The target was a bacterial DUF1499 domain-containing protein.

Target sequence: MGLLDKFQTHVQTDDSHKNEALRTRYVAASPTAVLTWLSEQIQLAGQTVRRVDADRGEVAFTGDGWDALATVVQVDGGRTAVDFTLNREQMLGPDLGQIVNIYYEALQSKFPLRAIGNQSVER

Starting nanobody sequence: QLQLVESGGGLVQAGGSLRLSCTASGSIGIAGWFRQGPGKEREFVASIGPSGRSTYYVDSVKGRFTISRDNAKNTLYLQMNSLKSEDTAVYYCAASYRGDPELDAHWGKGTRVTVSS

Predicted structure:
Amino acid sequence: MGLLDKFQTHVQTDDSHKNEALRTRYVAASPTAVLTWLSEQIQLAGQTVRRVDADRGEVAFTGDGWDALATVVQVDGGRTAVDFTLNREQMLGPDLGQIVNIYYEALQSKFPLRAIGNQSVER
Amino acid sequence: QLQLVESGGGLVQAGGSLRLSCTASGSIGIAGWFRQGPGKEREFVASIGPSGRSTYYVDSVKGRFTISRDNAKNTLYLQMNSLKSEDTAVYYCAASYRGDPELDAHWGKGTRVTVSS
Repeated sequence: MGLLDKFQTHVQTDDSHKNEALRTRYVAASPTAVLTWLSEQIQLAGQTVRRVDADRGEVAFTGDGWDALATVVQVDGGRTAVDFTLNREQMLGPDLGQIVNIYYEALQSKFPLRAIGNQSVER
Repeated sequence: QLQLVESGGGLVQAGGSLRLSCTASGSIGIAGWFRQGPGKEREFVASIGPSGRSTYYVDSVKGRFTISRDNAKNTLYLQMNSLKSEDTAVYYCAASYRGDPELDAHWGKGTRVTVSS
């Protein structure tokens, strides 16, 4: 991670993010399975689920001083994309990128990983 | 079934320290400590990611408590320093099972911590 990443007040994952740890993860699991699993992981991590929208594949959640949206979208018959958007109002606070990494590490441990951003990892 | 067993609780004077352990029967993912004080609902204390690099704490314990894990031993720890009477509670560990097709968290039976003044 870059030196200034821990001071960011907004983090959004995407396919081409400069930080590889914040690139979209693609897993071989249904959106419903990922969404249900993710909601439980959020509670285990001590964070609060605010809204689950299964039809849109969204989980809104909060921690101390920050809020987040996870999106879970099936992109083809074998892959589901998982993305996060996190915000906090204050410059000093938790490292938002490390919060994302908690979930991406857990996701990769639970479901088969198919790609990180634009790079396939099937082998 | 994942089994979680807490240990290390006891009676300690205010200002003292205790280290809690939670040994899991298998590989665990996201894990945390929760506590339930007398007459209170169970509340979150601290959590740790699967690799142990990322941690999160409730404000009332920041700077005093440290969560850690040893993945080779499937063990979760809570180092509690500068203990206060308000920390008196039954402490529970909770974790997800990494290989479990079930999506539910697993909980230990708890270990009692009493802080006397």

All structures and binding changes described here were computed by a model, not measured.

## Trial 1

The binder's first mutations were S to F at position 47 and S to G at position 51. Neither serine had assignable contacts, because the starting design, the first template, could not be placed reliably on the target. The variant's predicted engagement faded. Its placement was also uncertain, so contacts offered no explanation.

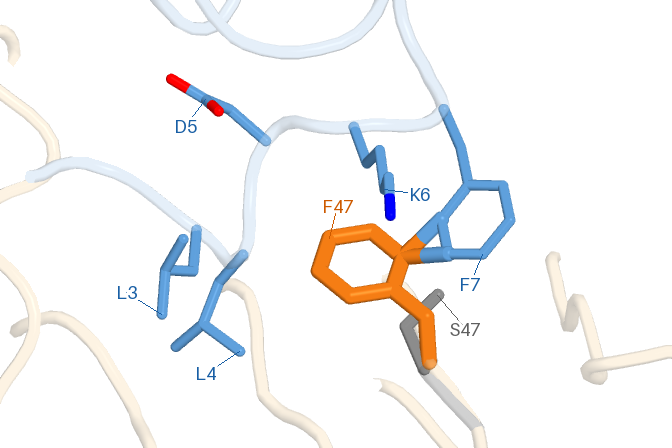
S to F at position 47, with the old binder overlaid on the new pose, shows the old side chain in gray, the new in orange and target residues L3 to F7 in blue. The close-ups each come from a single predicted structure, whose polar contacts are dashed; a bond that most other predictions lack is treated as absent in the text.

## Trial 2

Next came R to N at position 53 and E to D at position 102, neither site having known partners. The model said the pair weakened the interface. No dependable pose emerged to show why.

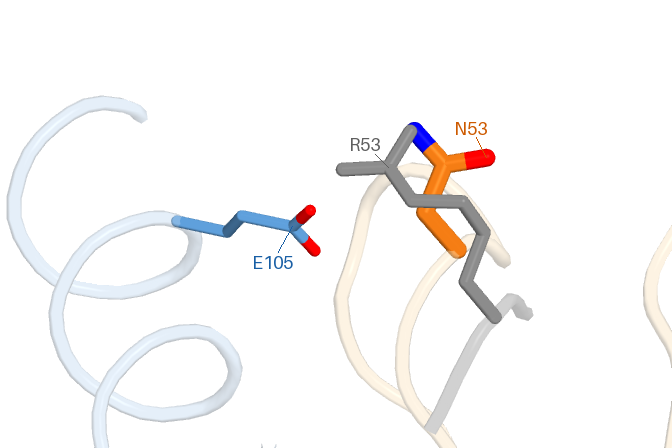
R to N at position 53 is shown with target E105.

## Trial 3

The mutation I to F at position 30 enlarged a hydrophobic residue whose contacts were undefined. Predicted binding trailed that of the template. The ring's location was unresolved, leaving the cause open.

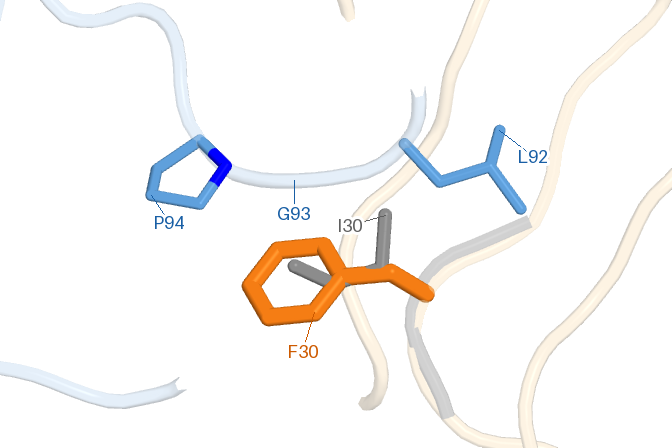
I to F at position 30 appears with target L92, G93 and P94, the old binder overlaid on the new pose.

## Trial 4

The mutation L to G at position 103 removed a side chain with no established partners. The model expected improved binding, and the variant became the template. The binder now had a credible pose, with G103 lightly touching target W37, E40, Q41 and K110. Less bulk or a freer backbone probably let its loop settle against these helical residues.

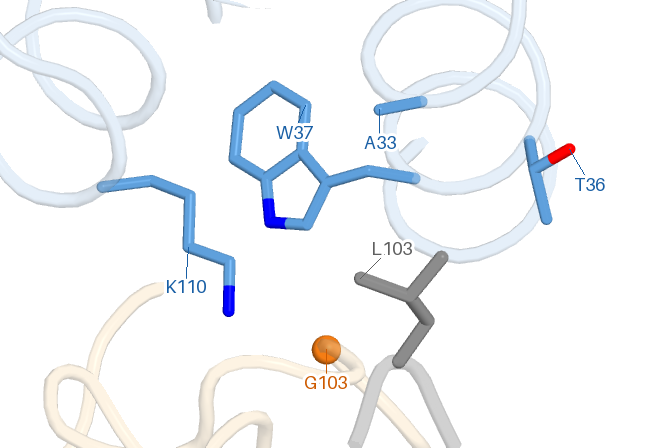
L to G at position 103 is shown with target A33, T36, W37 and K110.

## Trial 5

This trial combined R to L at position 98 with D to Y at position 104. Binder R98 had grazed target S109 and K110, while D104 lay near the target's similarly charged E40. Modelled affinity seemed far lower. The pose became uncertain, so any relief of charge repulsion apparently failed to compensate, though this trial alone could not assign blame.

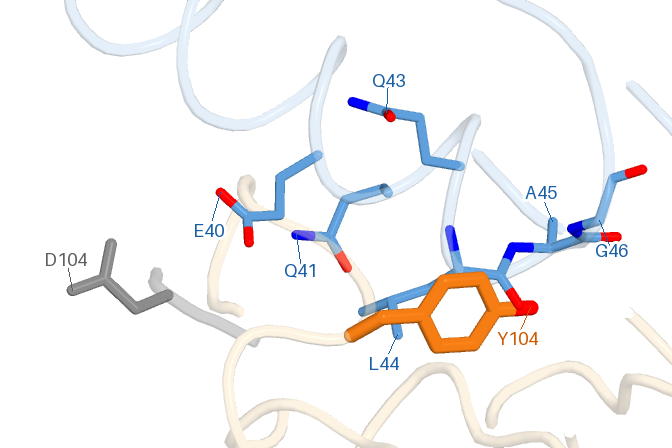
D to Y at position 104 is overlaid on the earlier pose near target E40, Q41, Q43 and L44.

## Trial 6

The mutation A to F at position 105 replaced an alanine that rested against target L44 and hydrogen-bonded through its backbone to target E40. According to the prediction, the variant bound far worse than the template. It had no reliable placement, suggesting too little room for a ring beside this helix.

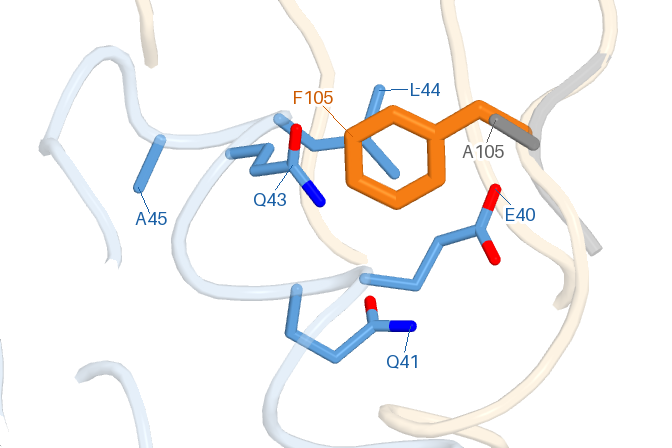
A to F at position 105 is overlaid on the earlier pose near target E40, Q43 and L44.

## Trial 7

The mutation A to Y at position 95 changed a residue in slight contact with target L44. Predicted engagement fell sharply. The model could no longer position the binder, perhaps because tyrosine overfilled a space suited to a methyl group.

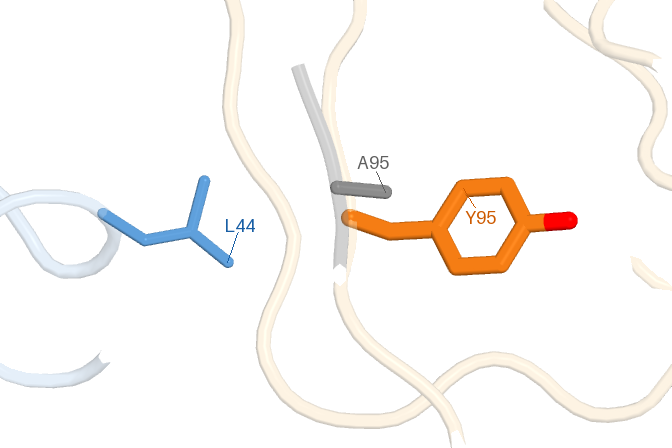
A to Y at position 95 is shown with target L44.

## Trial 8

Here G to F at position 49 accompanied P to G at position 101. Binder G49 had brushed target I102, and the P101 backbone had hydrogen-bonded to target K110. The model indicated a weaker interface.

F49 settled against target A45 and I102, but G101 made no consistent contact. Binder I30 also lost its packing with target Y103, as did binder P50 with target E105 and A106. These losses plausibly outweighed the new hydrophobic contact.

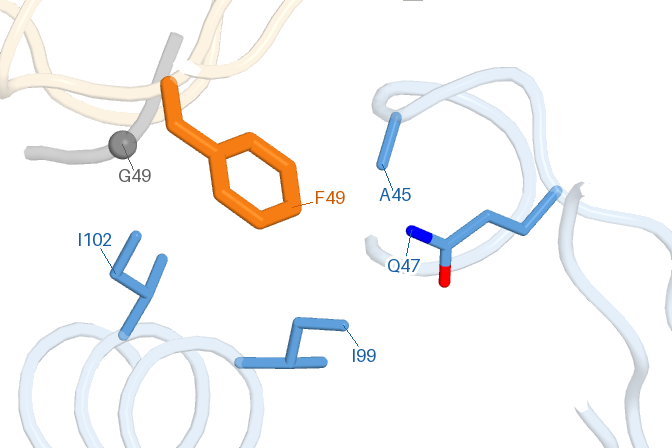
G to F at position 49 is shown with target A45, Q47, I99 and I102.

## Trial 9

The next pair was S to R at position 54 and D to Y at position 100. Binder S54 had lain against target I102, and the D100 backbone had hydrogen-bonded to target K110. Computed binding fell far behind the template's. No trustworthy pose remained. A bulky charge beside hydrophobic I102, or the loss of an acid near K110, might have been responsible.

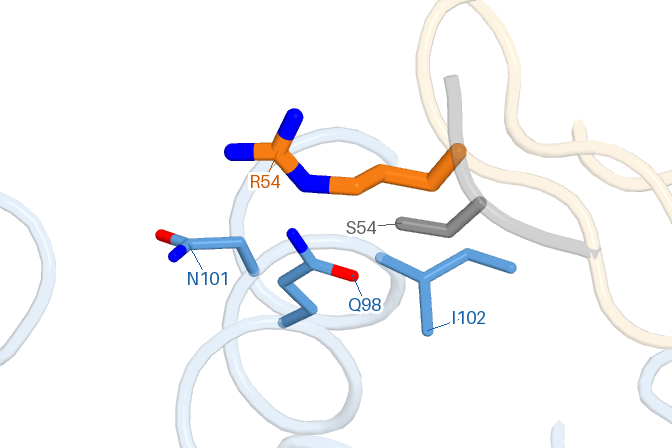
S to R at position 54 is shown with target Q98, N101 and I102.

## Trial 10

The mutation A to Y at position 105 again replaced the alanine touching target E40 and L44. The model expected greatly diminished binding. As with phenylalanine, the pose was unresolved, suggesting that a hydroxyl did nothing to offset the ring's bulk.

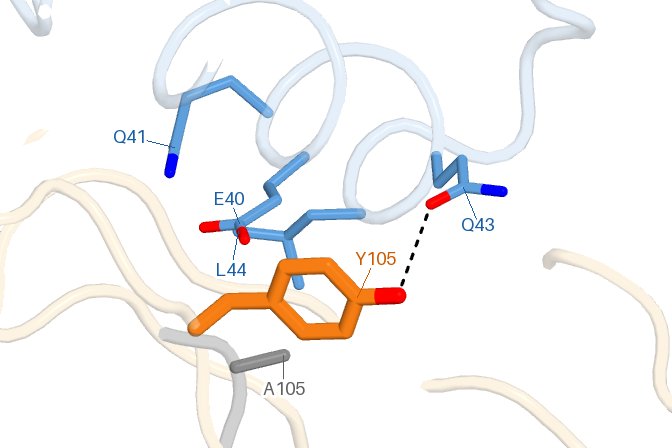
A to Y at position 105 is shown with target E40, Q41, Q43 and L44.

## Trial 11

This trial joined S to L at position 47 with S to F at position 96. Binder S47 had nestled against target A45 and hydrogen-bonded to its backbone, while S96 bonded to target Q41. The pair seemed to leave predicted affinity much lower. New contacts could not be assigned, but both replacements were larger and lacked hydrogen-bonding side chains, a likely handicap at these sites.

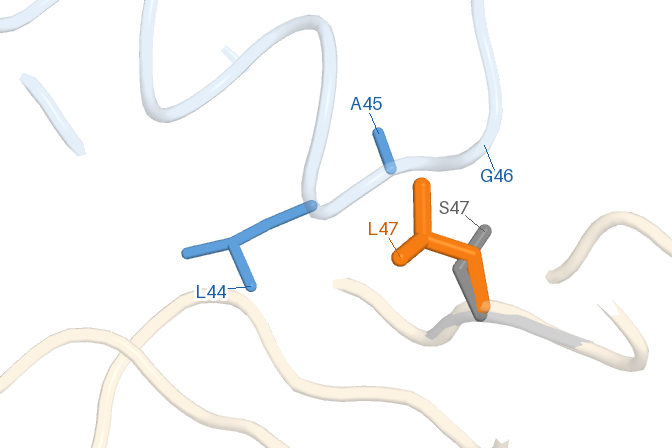
S to L at position 47 is overlaid on the earlier pose near target L44, A45 and G46.

## Trial 12

The mutations were I to Y at position 30 and A to L at position 95. Binder I30 had sat among target Q41, L44, A45, I102, Y103 and A106, while A95 just reached target L44. The variant was predicted to bind far worse than the template. Its placement was doubtful, and either larger residue could have crowded this mostly hydrophobic helical patch.

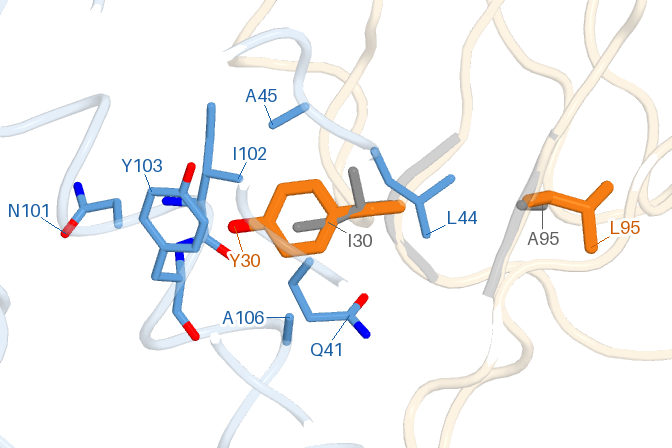
I to Y at position 30 and A to L at position 95 are overlaid on the earlier pose near target L44, A45, I102 and Y103.

## Trial 13

The mutation R to L at position 98 now came alone, replacing the arginine that skimmed target S109 and K110. Predicted engagement intensified, and this variant became the template. L98 packed against target S109, probably fitting more closely while removing a positive charge near K110. The comparison pointed to D to Y at position 104 as the damaging mutation in trial 5.

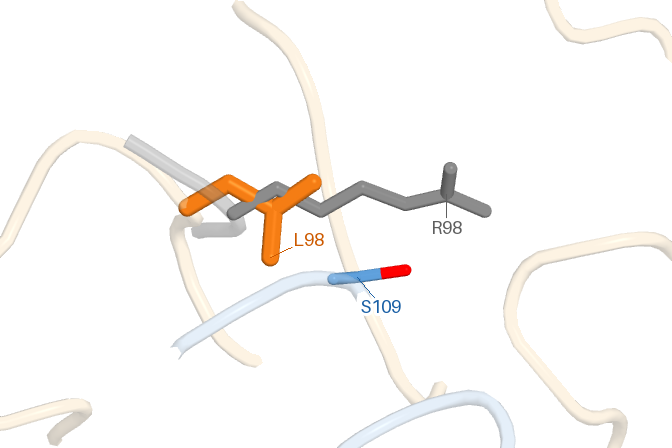
R to L at position 98 is shown with target S109.

## Trial 14

Next were S to N at position 96 and P to T at position 101. Binder S96 had hydrogen-bonded to target Q41, and the P101 backbone to target K110. The model said the pair strengthened the interface, and both entered the template.

N96 hydrogen-bonded to target W37 and K110 and leaned on Q41, whereas T101 only grazed K110. That lysine also gained backbone hydrogen bonds from binder Y97 and E102 and a salt bridge with binder D100. Meanwhile, binder Y56 lost its hydrogen bond and packing with target W66, and binder A105 its backbone bond to target E40. The richer network around K110 probably outweighed these losses, though neither mutation could be credited alone.

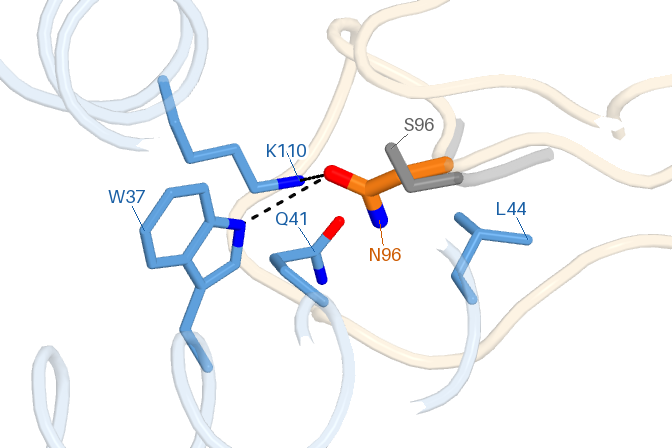
S to N at position 96 is shown with target W37, Q41, L44 and K110.

## Trial 15

The mutation A to F at position 105 was repeated on this template, where the alanine only brushed target L44. Predicted binding lagged far behind the template's. The pose again became unreliable, suggesting that even a lightly engaged position could need to stay small.

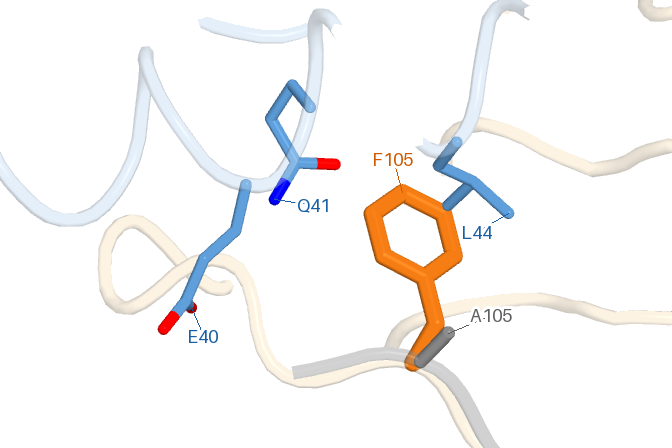
A to F at position 105 is overlaid on the earlier pose near target E40, Q41 and L44.

## Trial 16

The mutation D to W at position 100 replaced an aspartate that held target K110 through a salt bridge and a backbone hydrogen bond. The model expected much poorer binding. No clear pose survived, plausibly because tryptophan removed the complementary charge and crowded the loop.

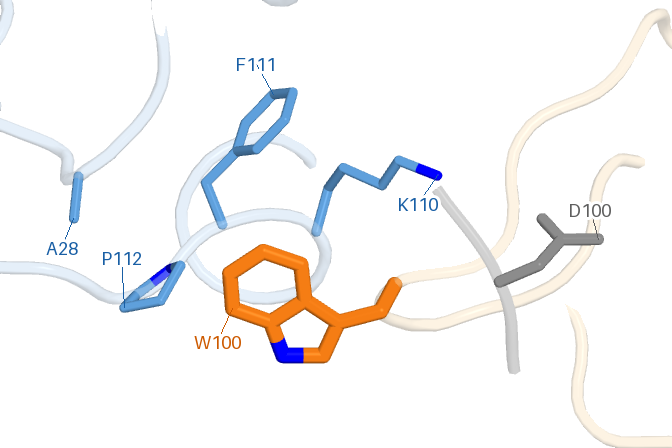
D to W at position 100 is shown with target A28, K110, F111 and P112.

## Trial 17

This trial paired Y to G at position 97 with L to R at position 98. The binder's Y97 backbone had hydrogen-bonded to target K110, and L98 had pressed against target S109 and K110. Computed affinity appeared far lower. The binder could not be placed with confidence. Arginine had already fared worse than leucine here, and glycine may have loosened the loop, but their effects were not separated.

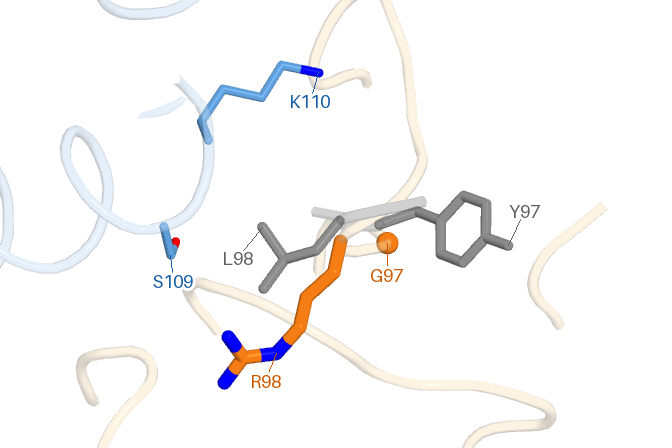
Y to G at position 97 and L to R at position 98 are shown with target S109 and K110.

## What the predictions favored

The best design came from trial 14 and was predicted to bind far better than the start. It carried S to N at position 96, R to L at position 98, P to T at position 101 and L to G at position 103.

Final sequence: QLQLVESGGGLVQAGGSLRLSCTASGSIGIAGWFRQGPGKEREFVASIGPSGRSTYYVDSVKGRFTISRDNAKNTLYLQMNSLKSEDTAVYYCAANYLGDTEGDAHWGKGTRVTVSS

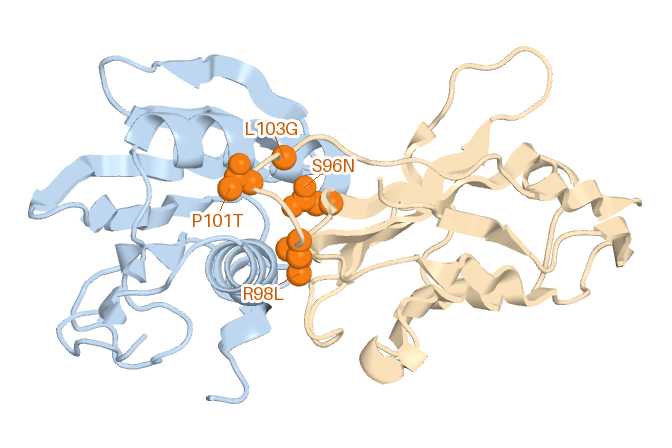
The final complex shows the target in pale blue and the binder in pale orange, with side chains that differ from the start as orange spheres.

The predictions favored a binder that combined compact hydrophobic packing with a polar network around target K110. Binder I30 covered the helical patch including target L44, A45, I102 and Y103, supported by binder F34, F44 and P50. The binder's small hydroxyl residues S47 and S51 hydrogen-bonded to the target's A45 backbone and E105, respectively.

Around target K110, the preferred binder offered an amide at position 96, an aliphatic side chain at 98, an acid at 100 and backbone hydrogen bonds from 97, 100 and 102. Glycine suited position 103, whose backbone bonded to target E40 and Q41.

Added bulk was the main thing to avoid. The model disfavored aromatic replacements at binder positions 30, 95, 100, 104 and 105, even where tyrosine at 104 removed an apparent charge conflict. Larger residues at 47, 49 and 54 also fared poorly, but only in pairs, so the case against each was less certain.